# Side chains at the interface of an ATP-cone minibinder

The starting design was a helical minibinder of 94 residues, set against an ATP-cone domain-containing protein from Bacillota.

Target: MNDLTKILFDYFKDNDIDPNKVANIIEDAKINVLDEMFGEEGEWVLKKLGSVESFDKEKIFHSIAQTSDSSGAKMNASDVNIIVEDVLKKMKSIKRNVYPTTEIRGYVEEALKEEGYGKVLEAYKNI

Starting design: SEFDEEELLRLEPREVAARFIAYYERQRRAGENPNYVRYLGEIASNFRNSLDQIDPGNERAYKRLLEVYTREMIELEEDYRRYRIEGGGSQFDV

The predicted pose of the binder on its target:
Amino acid sequence: MNDLTKILFDYFKDNDIDPNKVANIIEDAKINVLDEMFGEEGEWVLKKLGSVESFDKEKIFHSIAQTSDSSGAKMNASDVNIIVEDVLKKMKSIKRNVYPTTEIRGYVEEALKEEGYGKVLEAYKNI
Amino acid sequence: SEFDEEELLRLEPREVAARFIAYYERQRRAGENPNYVRYLGEIASNFRNSLDQIDPGNERAYKRLLEVYTREMIELEEDYRRYRIEGGGSQFDV
């Protein structure tokens, strides 16, 4: 058992933490620690396998545009930009430095739903 | 500018689409620069297509769409005006 594992185990045991909540507590701690380590040096994306890369709104644009093209409900570039701006506005309101990919995908899904792109939303959920 | 978002917001969405198309047709018939006319037609067609995708009763979504496409029309008008007066705008060169 490495030092960090022992620290976490002792913390959870000492505080009588429900084992079913441990995964979420550790995920939140991971995001918050990374957010503190990156400070105010821009926005970053935490990938599923643990790497952190700089946030790139063009990747979001491209993902939505490709999804809309393959869905048969093609969005114009201007329509895709509306979704991207909604995502950027959401991130600005939260004011964190590090975002898990799943969280950003959730913001895209919320924006597609709010703006009425239901067919693209269903296709986007499958990628 | 020919377009004002507040005036257009008072119209039914399909009336706005018709106004964009009518403006495009007037410029085409007047013999305006063929690239300017093509860009106008693209914006007008794209706006109409976007209306087909969203729920027209969703006022928030429509207002966002109207703002974006009206701004595109206004910016294109201004760029074309500048090209005609100053020259050298590459997007309108034939």

Every structure and binding outcome here was computed, not measured.

The binder presented its third and fourth helices and the loop between them. Its N46, S50, Y69 and E72 gathered around target N76, S78 and D79, while Q53 and I54 lay against target Y117. Binder V68 covered target I82, and R60 and R64 paired with target acids. Each candidate was built on the best design so far, called the reference.

## 1. Q53->N, I54->T and E72->D

Binder Q53 touched target A73 and Y117 and hydrogen-bonded to the K74 backbone. I54 also met target Y117, and E72 bonded to target S78. Checked in silico, the trio looked like a downgrade. No reliable pose emerged. Shorter side chains may have fallen short of their partners, but no one mutation could be blamed.

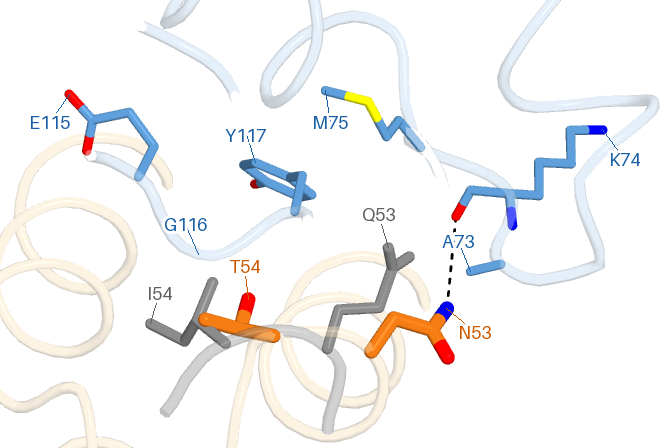
Q53->N and I54->T near target A73, K74 and Y117, with old side chains gray, new ones orange and target residues blue. The close-ups each come from a single predicted structure, whose polar contacts are dashed; only those that persist from model to model count as bonds in the text.

## 2. I54->T

Here only the loop isoleucine resting on target Y117 changed. For this variant, expected binding was far weaker than the reference's. Its placement was uncertain. Threonine, smaller and more polar, probably covered the aromatic ring poorly.

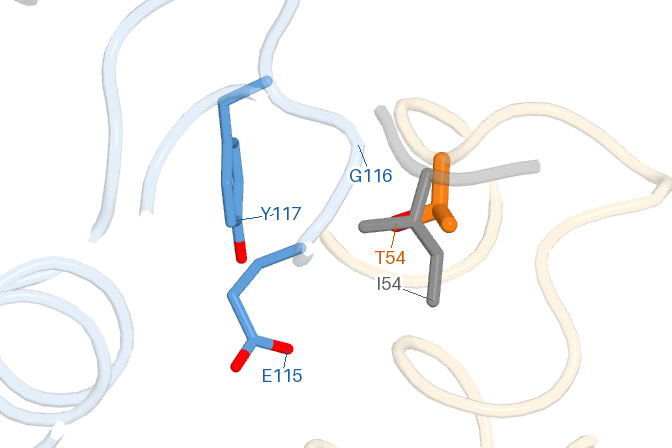
I54->T overlaid on the reference pose, near target G116 and Y117.

## 3. Y69->F

Binder Y69 hydrogen-bonded to target N76 and D79 and leaned on S78. The mutation rendered the binder much less potent in the prediction. No dependable complex formed. Phenylalanine lacks only the hydroxyl, which suggested that this group anchored the ring in a polar patch.

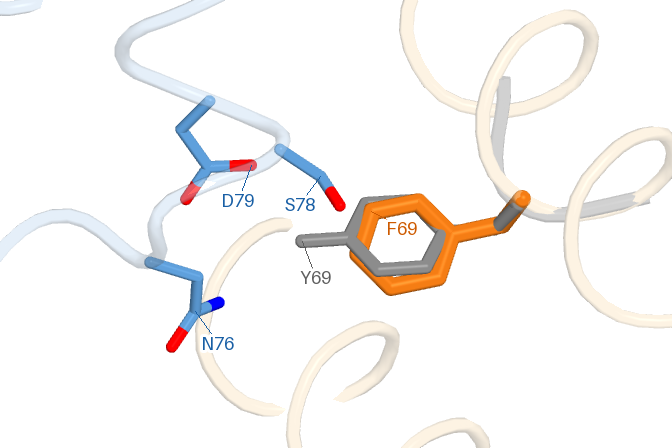
Y69->F overlaid on the reference pose, near target N76, S78 and D79.

## 4. D52->N, E72->D and L76->F

Of these binder residues, only E72 had a steady partner, target S78. The combination appeared highly detrimental to predicted binding. The model could not place it with confidence. Aspartate may not have reached the serine, though the other mutations could also have contributed.

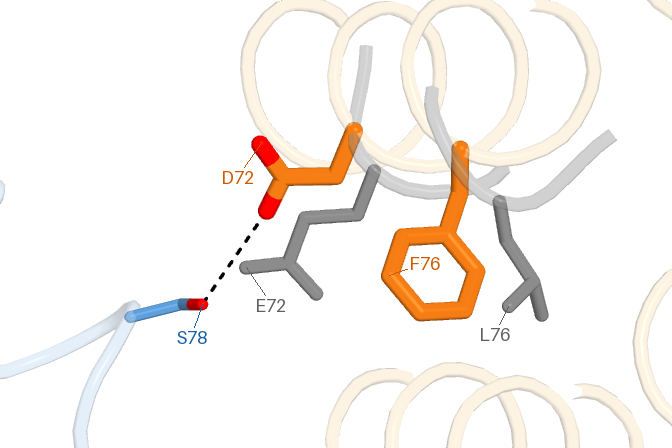
E72->D and L76->F, shown with target S78.

## 5. I21->L, P56->A and L65->K

Binder I21 and P56 made no lasting target contact, and L65 only grazed target D79, I82 and Y117. Relative to the reference, this candidate was predicted to bind better, and all three mutations were carried forward.

K65 formed a salt bridge with target D79 and a hydrogen bond to Y117, while L21 and A56 stayed off the interface. Binder Y69 settled against target D79, and S50 lost its bonds to target N76 and D79. Placing a positive charge beside the acid seemed the likeliest benefit, although this candidate did not isolate it.

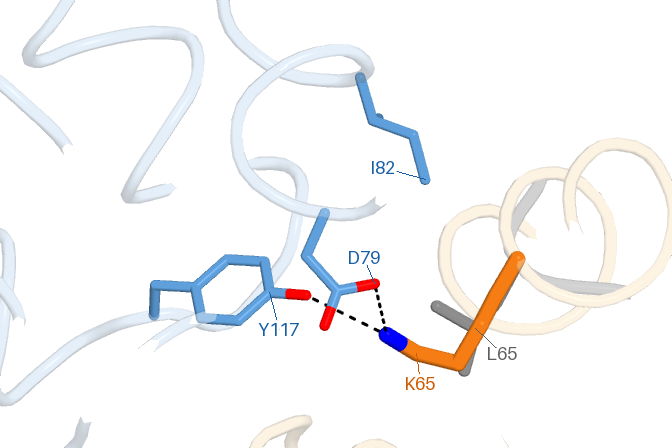
L65->K beside target D79, I82 and Y117.

## 6. K65->F

The newly installed lysine linked target D79 and Y117. The phenylalanine form was modelled as gripping the target far less tightly. It had no trustworthy pose. The ring could supply neither the charge nor the hydrogen bond, and may have crowded the site.

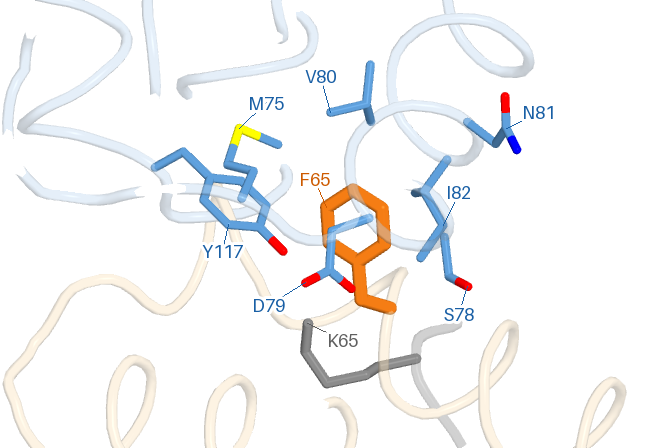
K65->F overlaid on the reference pose, near target D79, I82 and Y117.

## 7. Y69->F

In the updated reference, binder Y69 still bonded to target N76 and D79 and lay against S78 and D79. Tested computationally, the mutation looked like a major downgrade. Again the pose was unresolved, so K65 apparently could not make up for the missing hydroxyl.

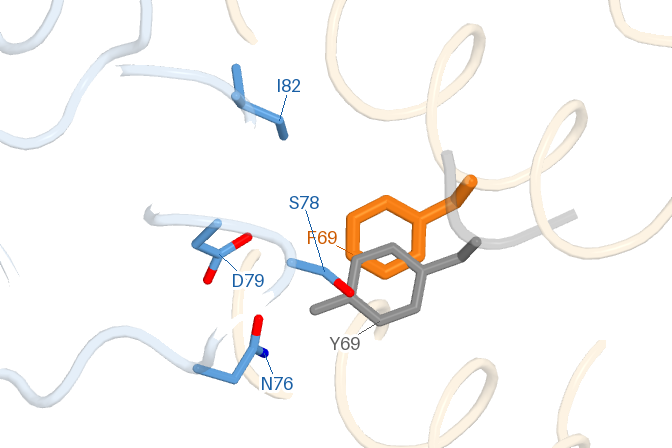
Y69->F beside target N76, S78 and D79.

## 8. R60->H, A61->K and E72->N

Binder R60 made a salt bridge with target E115, A61 sat against that same glutamate, and E72 bonded to target S78. We would have expected much weaker binding from this variant, going by the model. No convincing arrangement was found. Lost charge, added bulk and shorter reach were all possible causes.

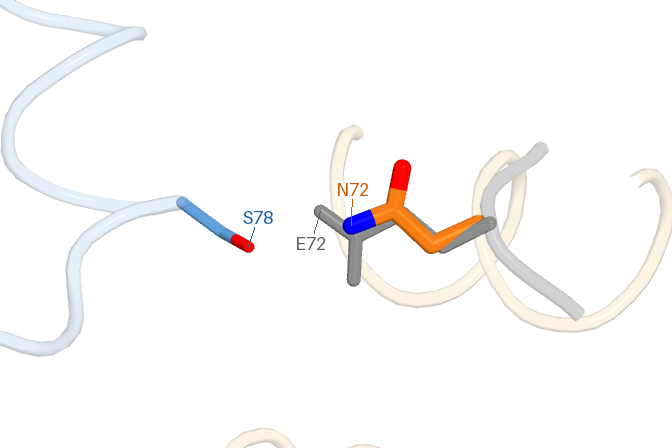
E72->N overlaid on the reference pose, near target S78.

## 9. N46->Q, D55->N and Y69->F

Binder N46 met target N76 through close contact and a backbone hydrogen bond. D55 touched target G116, and Y69 held target N76 and D79. Together the mutations cut predicted potency sharply, leaving the binding mode unclear. Y69->F had been that damaging alone, so little was learned about the other two.

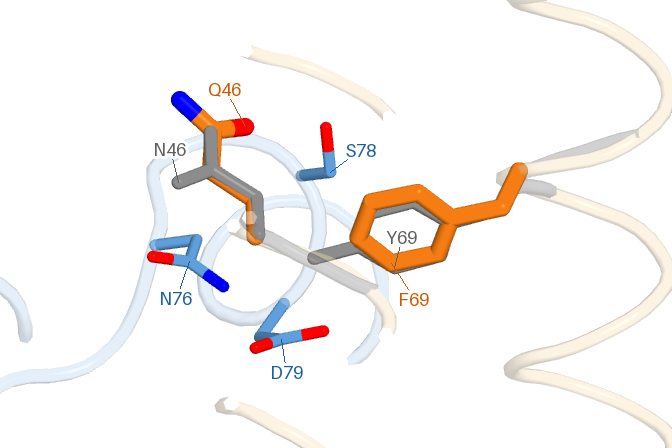
Y69->F and N46->Q overlaid on the reference pose, near target N76, S78 and D79.

## 10. S50->G

By now binder S50 only brushed target N76 and D79. Glycine appeared very harmful to computed binding. No firm pose resulted. Such faint contacts did not explain the loss, but glycine's flexibility may have loosened helix 3.

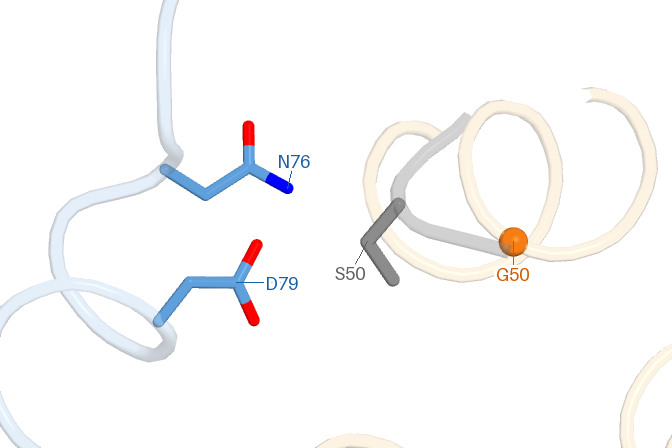
S50->G overlaid on the reference pose, near target N76 and D79.

## 11. N49->S

Binder N49, in helix 3, had no steady target partner. By the prediction, the mutant probably bound about as well as the reference, and it was not kept. S49 did hydrogen-bond to target N76. A new bond can bring little net gain, perhaps because it merely replaces one to water.

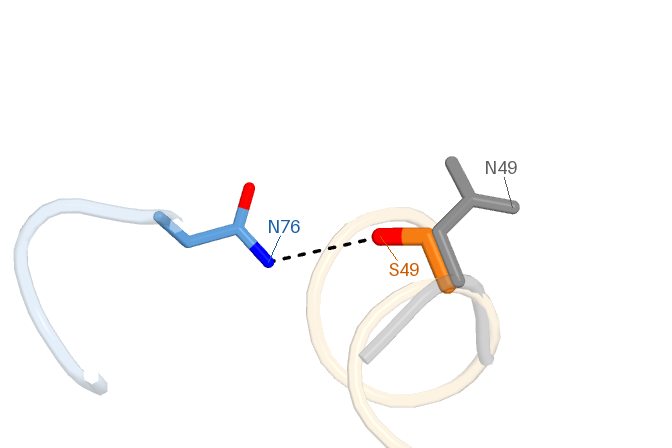
N49->S beside target N76.

## 12. N46->H

Binder N46 nestled against target N76, with a backbone hydrogen bond between them. The histidine form had a much looser predicted grip and could not be positioned reliably. Histidine retains the backbone groups, so its bulkier ring may simply have fitted badly.

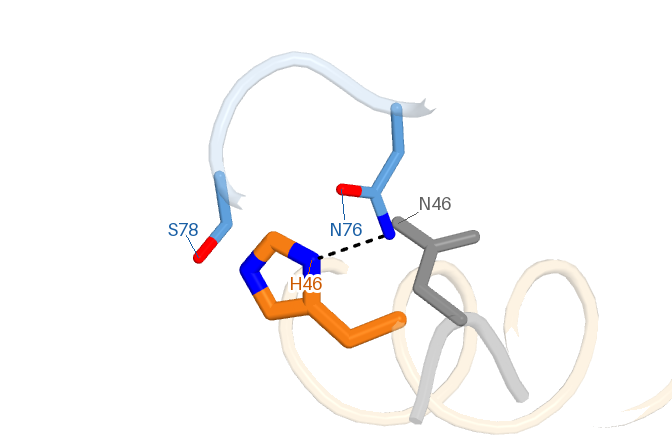
N46->H beside target N76 and S78.

## 13. N46->R, D55->N and R64->H

Binder N46 and D55 touched target N76 and G116, respectively. R64 lay across target I82 and formed salt bridges with D86 and E115. In silico, the set looked like a steep downgrade, with no credible pose. Histidine, short and mostly neutral, was unlikely to span both acids, though arginine's bulk at 46 could also have hurt.

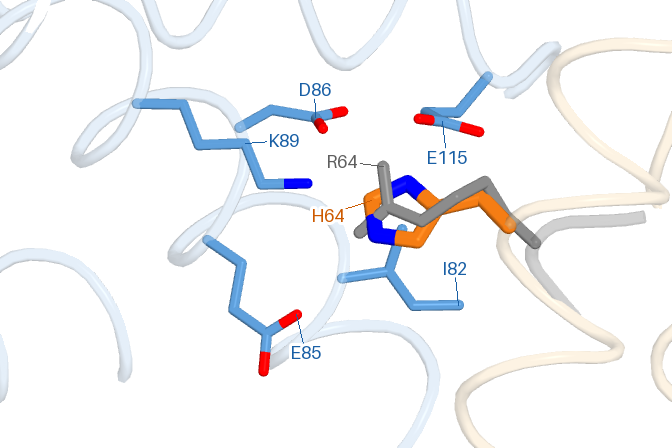
R64->H among target I82, D86, K89 and E115.

## 14. Q53->A

In this reference, binder Q53 rested against target Y117. Expected binding for the alanine variant was far weaker. A53 still touched the tyrosine, but binder N58 lost its hydrogen bond to the target E114 backbone. The longer glutamine may have helped seat the neighbouring loop.

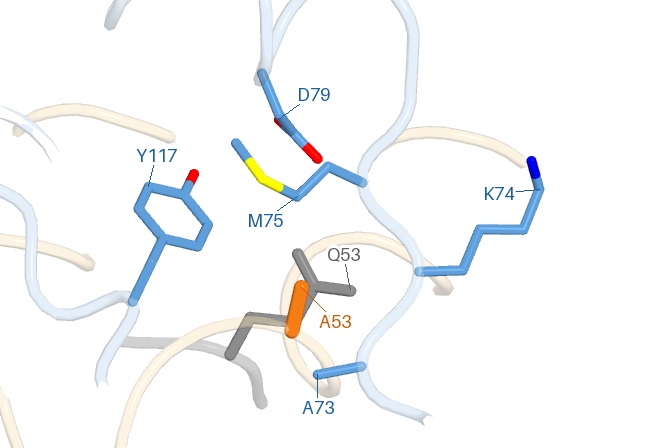
Q53->A near target A73, K74 and Y117.

## 15. K65->L

This mutation exchanged the lysine bonded to target D79 and Y117 for the original leucine, leaving L21 and A56 in place. It rendered the binder less potent in the model.

L65 made only glancing contact. Binder S50 regained its bonds to target N76 and D79, but Q53 drew away from target Y117 and Y69 lost its close packing with D79. This isolated the lysine's contribution, which probably came from polar bonds that neither leucine nor phenylalanine could make.

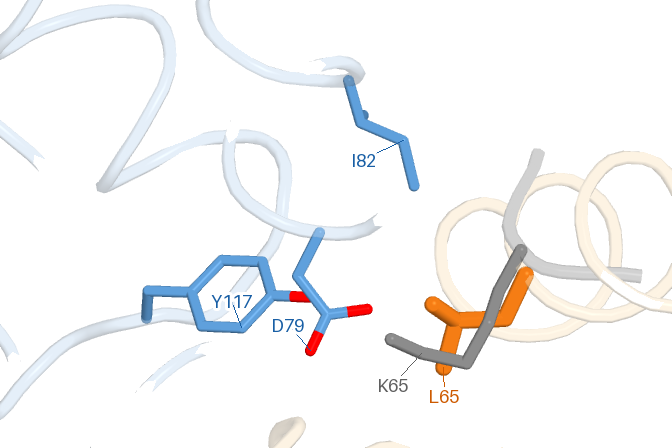
K65->L beside target D79, I82 and Y117.

## 16. E72->G

Binder E72 hydrogen-bonded to target S78. Glycine appeared severely detrimental to modelled binding, and no stable placement was obtained. Losing the bond, weakening helix 4, or both could have been responsible.

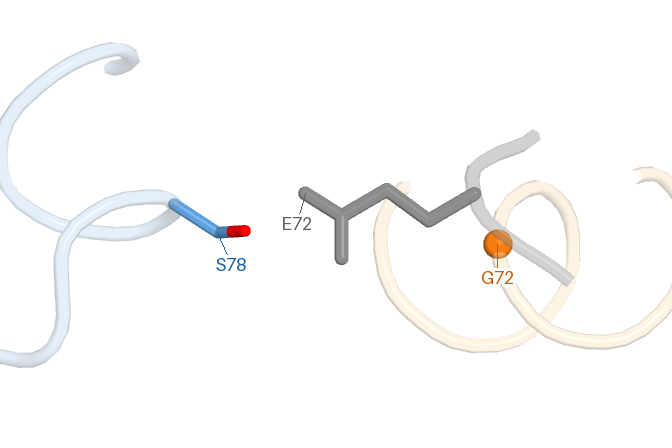
E72->G beside target S78.

## 17. Y62->K

Binder Y62, in helix 4, had no persistent contact with the target. Relative to the reference, the mutant was predicted to bind better, and it was kept.

K62 also stayed clear of the target, yet binder S50 regained its bond to target D79 and Q53 gained one to the target A73 backbone. The effect seemed indirect, perhaps a shift in how the helices sat, and the contacts did not reveal its cause.

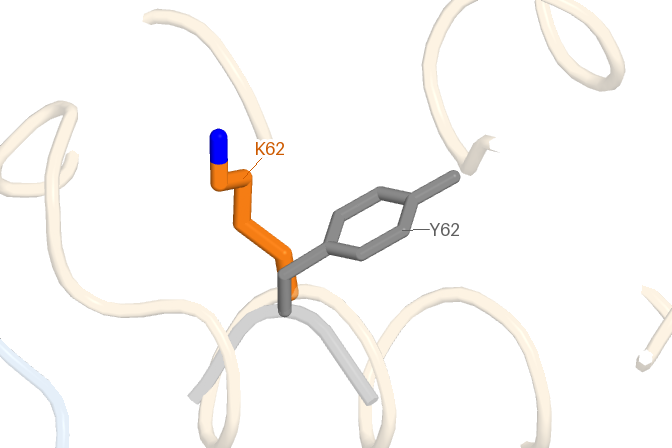
Y62->K, with no target residue near enough to be drawn.

## What the predictions favored

The best design was candidate 17, carrying I21->L, P56->A, Y62->K and L65->K. It had a confidently modelled interface and far better predicted binding than the start.

Final design: SEFDEEELLRLEPREVAARFLAYYERQRRAGENPNYVRYLGEIASNFRNSLDQIDAGNERAKKRKLEVYTREMIELEEDYRRYRIEGGGSQFDV

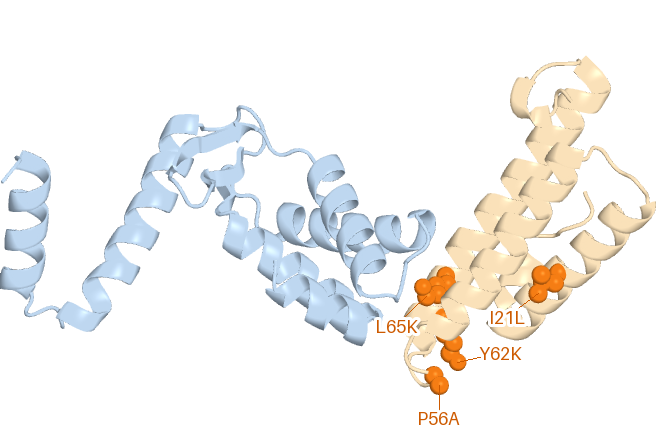
The whole final complex, with the target pale blue, the binder pale orange and side chains that differ from the start as orange spheres.

Around target N76, S78 and D79, the predictions favored polar side chains on the binder: tyrosine with its hydroxyl at 69, lysine at 65, a compact asparagine at 46, serine at 50 and glutamate at 72. Beside target Y117, they favored the length of Q53 and the nonpolar bulk of I54. Away from the interface, lysine was preferred to tyrosine at binder position 62.

Binder R60 and R64 matched the acidic patch of target D86 and E115, although they were changed only alongside other residues. Binder V68 covered target I82 but was never varied.

The changes to avoid, by these predictions, were nonpolar residues at 65, phenylalanine at 69, histidine at 46, smaller replacements at 53 or 54, and glycine at the helical positions 50 and 72.